# Reshaping a minibinder against the molybdopterin synthase catalytic subunit

We began with a 73-residue minibinder that laid two helices and their connecting loop against the catalytic subunit of molybdopterin synthase. Every structure here was computed, and every binding outcome was inferred from those models rather than measured.

The target: MAETKIVVGPQPFSVGEEYPWLAERDEDGAVVTFTGKVRNHNLGDSVNALTLEHYPGMTEKALAEIVDEARNRWPLGRVTVIHRIGELWPGDEIVFVGVTSAHRSSAFEAGQFIMDYLKTRAPFWKREATPEGDRWVEARESDQQAAKRW

The starting binder: EVSAEERARALAFLQRLARYAREGYGIAELEFELFVDFLGPRAKRLVRMFKRRGLISDEDFDFDAELDELERR

Folding the sequences together gives this model.
Amino acid sequence: MAETKIVVGPQPFSVGEEYPWLAERDEDGAVVTFTGKVRNHNLGDSVNALTLEHYPGMTEKALAEIVDEARNRWPLGRVTVIHRIGELWPGDEIVFVGVTSAHRSSAFEAGQFIMDYLKTRAPFWKREATPEGDRWVEARESDQQAAKRW
Amino acid sequence: EVSAEERARALAFLQRLARYAREGYGIAELEFELFVDFLGPRAKRLVRMFKRRGLISDEDFDFDAELDELERR
Repeated sequence: MAETKIVVGPQPFSVGEEYPWLAERDEDGAVVTFTGKVRNHNLGDSVNALTLEHYPGMTEKALAEIVDEARNRWPLGRVTVIHRIGELWPGDEIVFVGVTSAHRSSAFEAGQFIMDYLKTRAPFWKREATPEGDRWVEARESDQQAAKRW
Repeated sequence: EVSAEERARALAFLQRLARYAREGYGIAELEFELFVDFLGPRAKRLVRMFKRRGLISDEDFDFDAELDELERR
């Protein structure tokens, strides 16, 4: 039975509700959490919504494979990956990654690895609503370079 | 073996993937590999069925070439 929790859905999540399960193991000396939020890039302009679509089942499998690779590289305890979908607005929490390990460095490195791969390998489709209409958000070269270091 | 709902999701996925490839997004091959891995043998059957019906084509993304490449692995 895996010590991994993966959730993909439209529901908001609570870091406070997710933390106790991650922190439960006495064998784990480190708990690392990361929360990603939708940024507002339009200083002084109208606010743009972001809509995420995905293929149910396939997305969760892709995230599970990323976590499995992290476990192959680092000795990890518990891992939580939560990713929201649907319509999101600037300031919304969109992604949560929690990672535990006996070792601080393993927890930090695995957390960063999971986020870097999630941003480039998880099959989300992003649309941004603008005053001119919807446009698809391109995968950024910086995200691809961050994933390649692993 | 593939429900109507699953066929509709698969078609939408492949059509968007082809559009992304046409528009220059650089992740289409990886996303197709995930699709093939998730659906197994059904992926090939769906691609061929959708092509026969004219719902997708190899114009923007060469589905047959990618299927052949993945089968060699």

From the binder's first helix, R9 and F13 met target Y55, while F13, R16 and Y20 gathered around target W125. R16 also formed a salt bridge with target E53, and Y25, in the binder's loop, hydrogen-bonded to the backbone of target W136. From the second helix, L30 lay against target R121, E31 and L34 against target P123, and F35 and F38 against target Y55, while D37 paired with target K61. This design was our first lead, and each mutant was made from the lead of the moment.

## F35L+F38R

F35L+F38R was predicted to destabilize the complex. Both phenylalanines had rested on target Y55, with F38 also covering target G57, M58 and K61, and the mutant could not be placed reliably. Losing the rings, or bringing a positive charge near K61, may have been responsible.

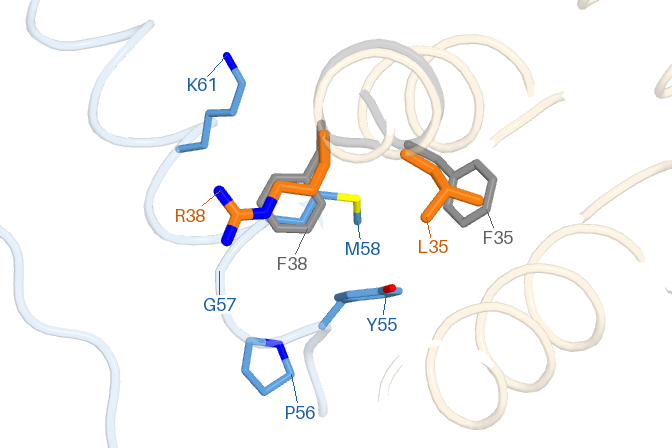
F35L+F38R is overlaid on the earlier pose near target Y55, M58 and K61, with old side chains gray, new ones orange and target residues blue. These views use one predicted model apiece and draw its polar contacts as dashes; a bond that most other predictions lack is treated as absent in the text.

## L17V+E31D

L17V+E31D left predicted stability about the same. Position 17 had no lasting target contact either way, and the shorter D31 left target P123 and only grazed R121. The binder shifted, trading the R16 salt bridge for one between R19 and target E138, which perhaps compensated. The current lead stayed.

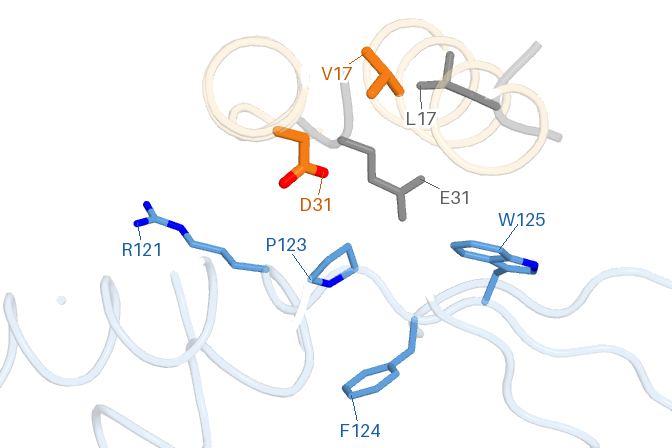
L17V+E31D is shown with target R121, P123, F124 and W125.

## R9V+R19P

With R9V+R19P, the complex was predicted to be about as stable as before. V9 kept target Y55 but lost P56, while binder Y20 and Y25 came away from target W136. Proline usually strains a helix, so the contacts did not explain this tolerance.

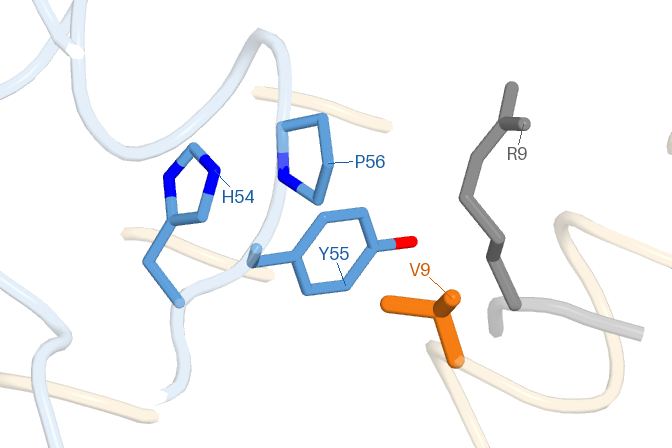
R9V is shown beside target H54, Y55 and P56.

## R16P+Y25Q

R16P+Y25Q made little predicted difference. P16 gave up target E53 and W125 to rest on W136, and Q25 lost steady contact altogether. New packing, of binder Y20 on target E138 and binder I27 on target Q144, may have offset those losses.

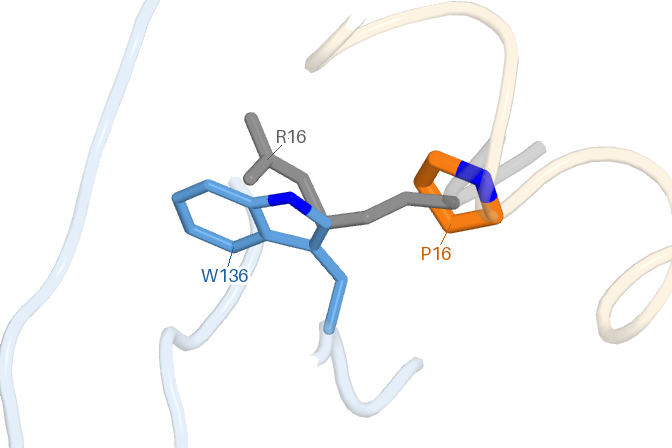
R16P appears beside target W136, with the old binder overlaid on the new pose.

## Y25V+D37H

The prediction for Y25V+D37H was a destabilized complex, with no dependable pose. The mutations removed the tyrosine lying along target W136 to E138 and the acid paired with target K61. Since Y25 had just been replaced without evident cost, the salt bridge was a plausible suspect, though never tested alone.

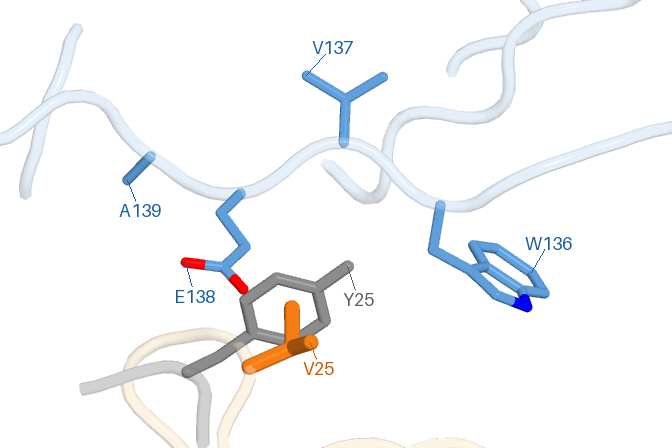
Y25V is shown with target W136, V137, E138 and A139.

## R9I+F38M

R9I+F38M was also predicted to destabilize the complex, leaving the binder's placement uncertain. Valine, much like isoleucine, had been tolerated at position 9. That pointed toward position 38, where flexible methionine may have been a poor substitute for a flat ring against target Y55 and G57.

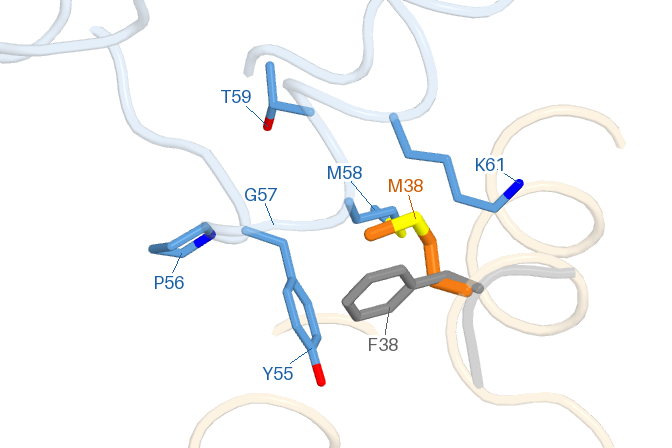
F38M is overlaid on the earlier pose near target Y55, G57, M58 and K61.

## E23W+F35L

Together, E23W+F35L destabilized the modelled complex, and no convincing pose emerged. E23 had only brushed target W136, whereas F35 had leaned on target Y55. F35L had now appeared in two setbacks, suggesting that its ring mattered, although the bulky tryptophan could have contributed.

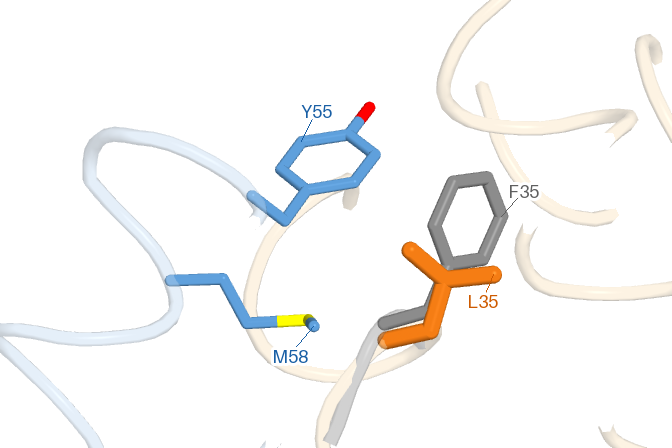
F35L is shown beside target Y55 and M58.

## F13L+F38R

F13L+F38R was predicted to destabilize the complex. F13 had spanned target Y55, M58 and W125, and F38 had met Y55 and M58 from the other helix. No reliable pose remained, plausibly because this hydrophobic patch had lost aromatic cover from both helices.

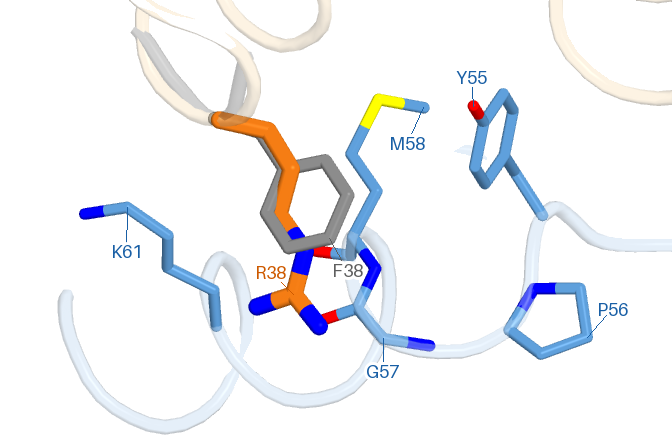
F38R is overlaid on the earlier pose beside target Y55, M58 and K61.

## F13Y+Y25E

For F13Y+Y25E, the computed outcome was again destabilization, without a trustworthy pose. Y13 added a hydroxyl where the binder had met a largely nonpolar surface, and E25 put an acid where it had touched target E138. Either could have been costly.

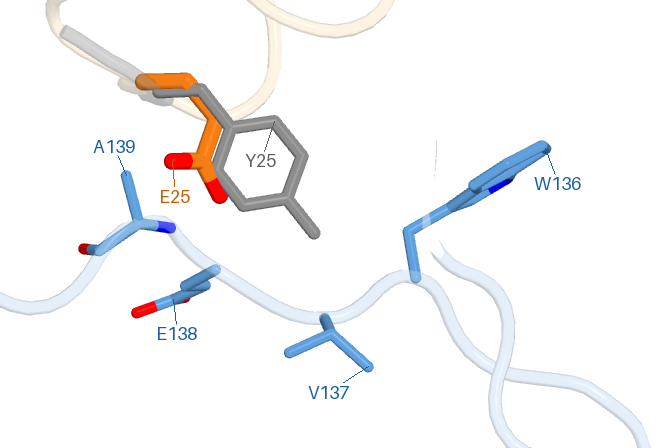
Y25E is overlaid on the earlier pose near target W136, V137 and E138.

## R19F+E31W

R19F+E31W was predicted to stabilize the complex greatly. Where R19 had skimmed target W136, F19 settled against it, and where E31 had met only target P123, W31 spread across P123, F124 and W125. Binder L34 also reached target M58, although Y25 lost its hydrogen bond to W136.

Both mutations exchanged a charge for a ring beside the target's own rings, probably burying more nonpolar surface. Neither was tried alone, so they shared the credit. This mutant became the current lead.

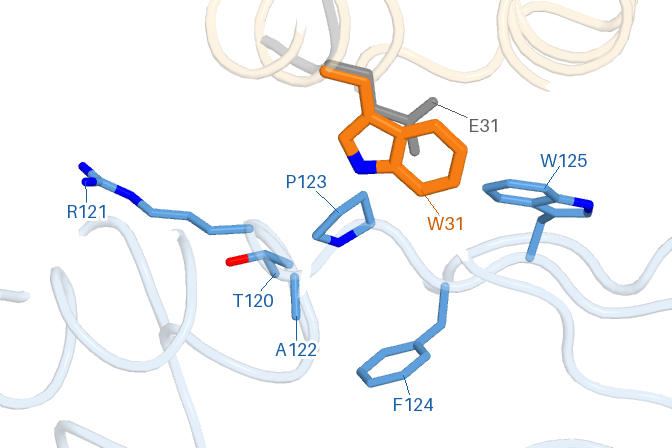
E31W is shown with target P123, F124 and W125.

## R9Y+W31V

A large destabilization was predicted for R9Y+W31V, and its placement was unresolved. Valine was probably too short to span target P123 to W125. Yet the starting binder had docked without a ring there, so tyrosine at position 9, beside target Y55 and P56, may also have interfered.

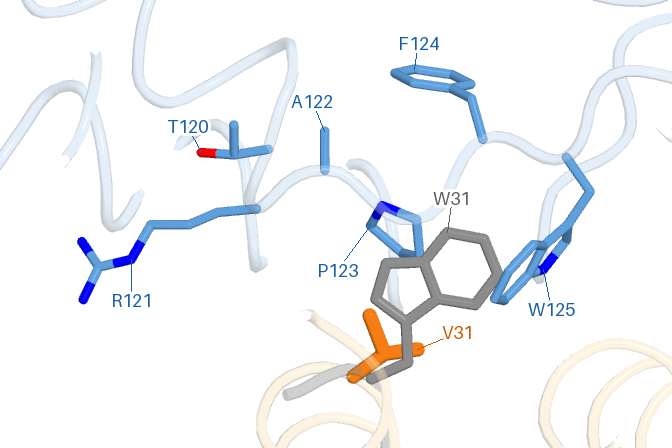
W31V is shown with target P123, F124 and W125.

## E23R+W31F

E23R+W31F roughly matched the current lead in predicted stability and was not kept. Position 23 stayed off the target, while F31 covered target A122, P123 and W125, and binder Y20 gained a hydrogen bond to the backbone of target V137. A smaller aromatic ring apparently sufficed.

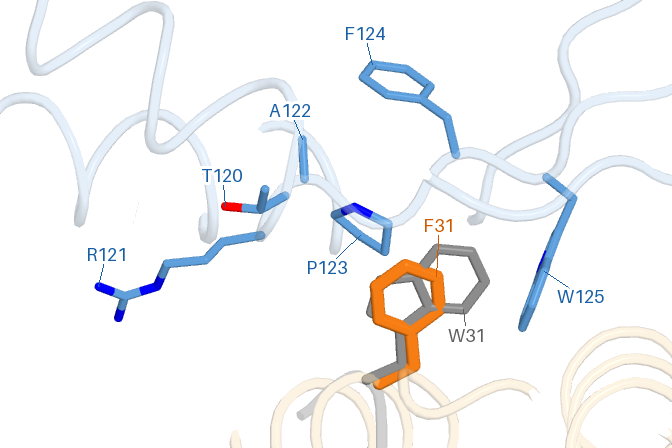
W31F is shown beside target A122, P123 and W125.

## E6H+F35D

E6H+F35D was predicted to destabilize the complex severely, with no credible pose. E6 had made only glancing contact with target Y55, but F35 had pressed against it. Aspartate is costly to strip of water and offers little packing surface, making F35D the likelier cause.

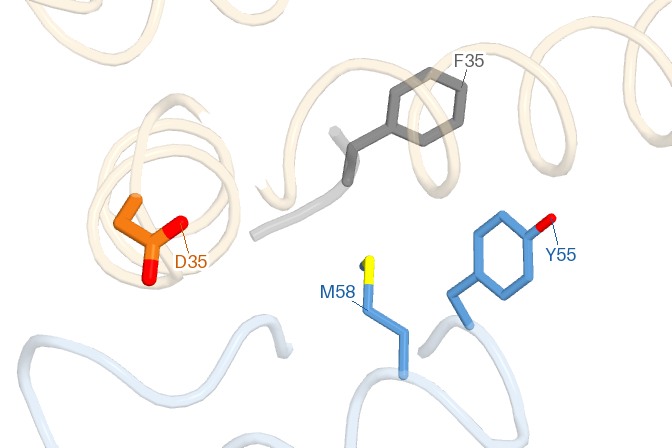
F35D is overlaid on the earlier pose near target Y55 and M58.

## Y25N+L30D

Predicted stability hardly moved with Y25N+L30D, and the current lead remained. N25 touched target Q144 instead of W136, D30 only grazed target R121, and binder F13 and F35 slipped off target Y55. An acid near R121 may have offered some attraction, but the contacts did not explain why these losses cost so little.

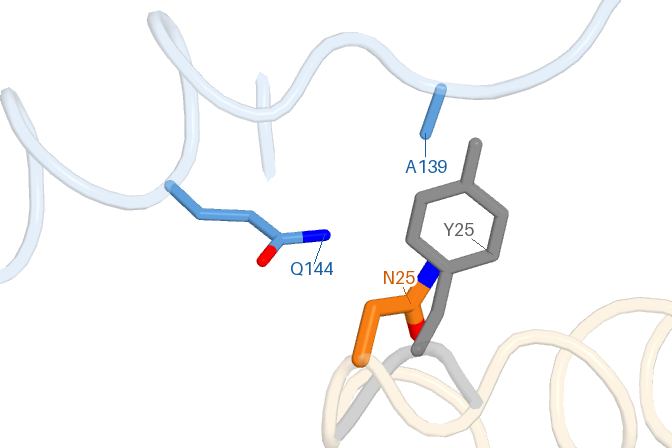
Y25N appears with target A139 and Q144, with the old binder overlaid on the new pose.

## E23H+L34M

E23H+L34M was predicted to stabilize the complex and became the current lead. H23, like the glutamate before it, made no lasting contact. M34 kept leucine's contacts with target M58, A62 and P123 and extended to R121. Methionine's longer reach was the visible explanation, though removing the acid at position 23 may also have helped.

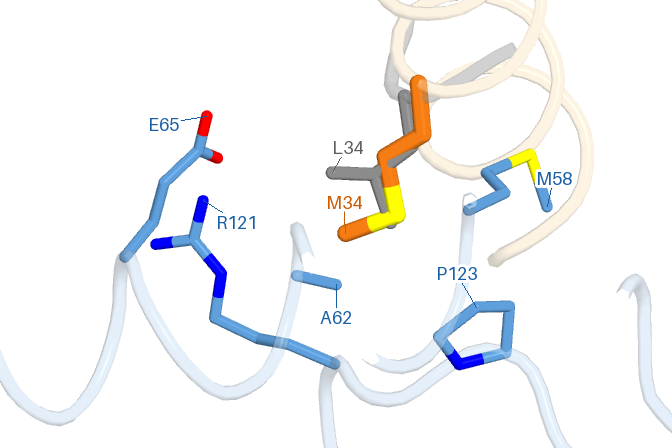
L34M is shown among target M58, A62, R121 and P123.

## E6W+R16G

In the models, E6W+R16G destabilized the complex. W6 gained packing on target Y55 and P56, but G16 left target W125, binder F13 lost target Y55, and binder M34 lost target R121. Glycine offers no side chain to pack and tends to loosen helices, which may have outweighed the gains.

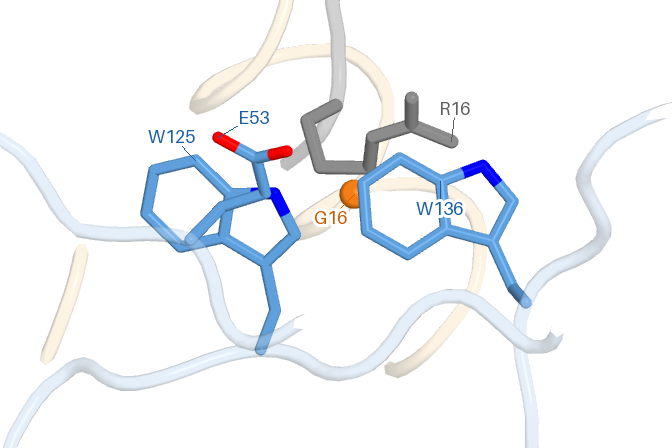
R16G is shown with target E53, W125 and W136.

## R16M+S57T

R16M+S57T was predicted to stabilize the complex, and both mutations entered the current lead. By this stage, R16 had been touching target W125 without its original salt bridge. M16 lay against both target W125 and W136, a setting that plausibly suited a flexible, nonpolar chain. Binder position 57, in a loop, stayed clear of the target, although an indirect effect remained possible.

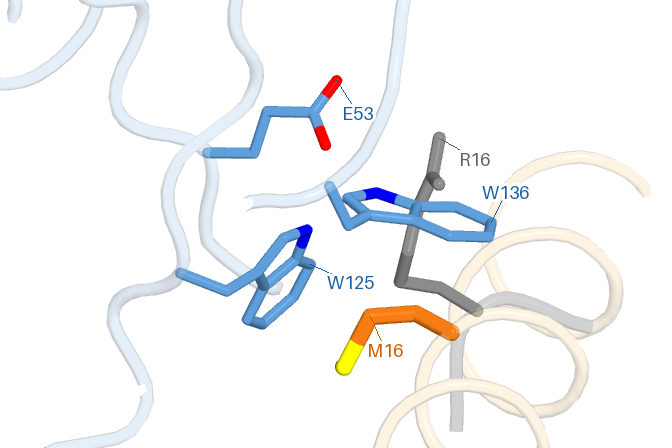
R16M is shown with target E53, W125 and W136.

## E6D+L30R

With E6D+L30R, the complex was predicted to be destabilized. Position 6 still only brushed target Y55, but R30 replaced packing on target R121 with a like charge beside it. Repulsion may explain why binder W31 lost its hydrogen bond to that arginine's backbone and binder M34 left target A62. The earlier tolerance of aspartate at position 30 fitted this reading.

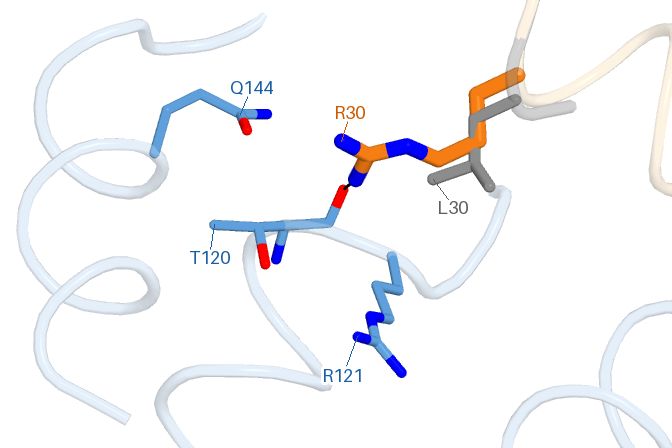
L30R is shown near target T120, R121 and Q144.

## R16M+R19F+E23H+E31W+L34M+S57T

The best design overall carried these six mutations. It was predicted to form a far more stable complex than the starting binder, with a confidently modelled interface.

Its sequence: EVSAEERARALAFLQMLAFYARHGYGIAELWFEMFVDFLGPRAKRLVRMFKRRGLITDEDFDFDAELDELERR

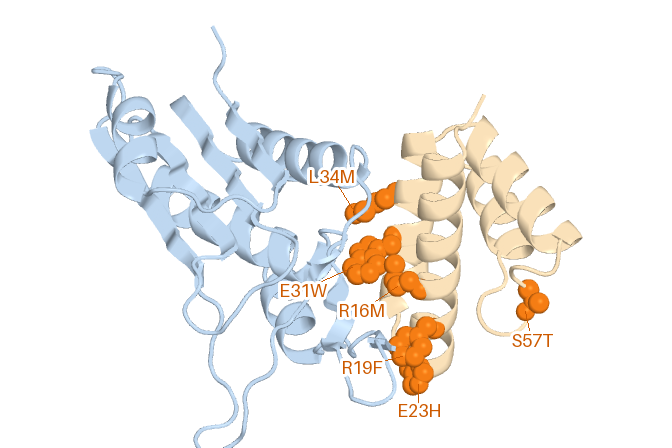
The whole final complex is shown with the target pale blue, the binder pale orange and the mutated side chains as orange spheres.

So what did this target want? The predictions favored nonpolar cover for its exposed rings: an aromatic residue, tryptophan or phenylalanine, at binder position 31 over target P123 to W125, and binder M16, F19 and Y20 around target W136. They also favored methionine at 34, reaching from target M58 to R121, phenylalanines retained at 13, 35 and 38 around target Y55, and probably an acid at 37 opposite target K61.

Binder positions 9, 23 and 25 accepted some substitutions. The predictions argued against replacing the phenylalanines around target Y55, shrinking position 31 to valine, putting glycine at 16, or placing a positive charge at 30 beside target R121. Because the mutations came in pairs, each single-position preference remained an inference.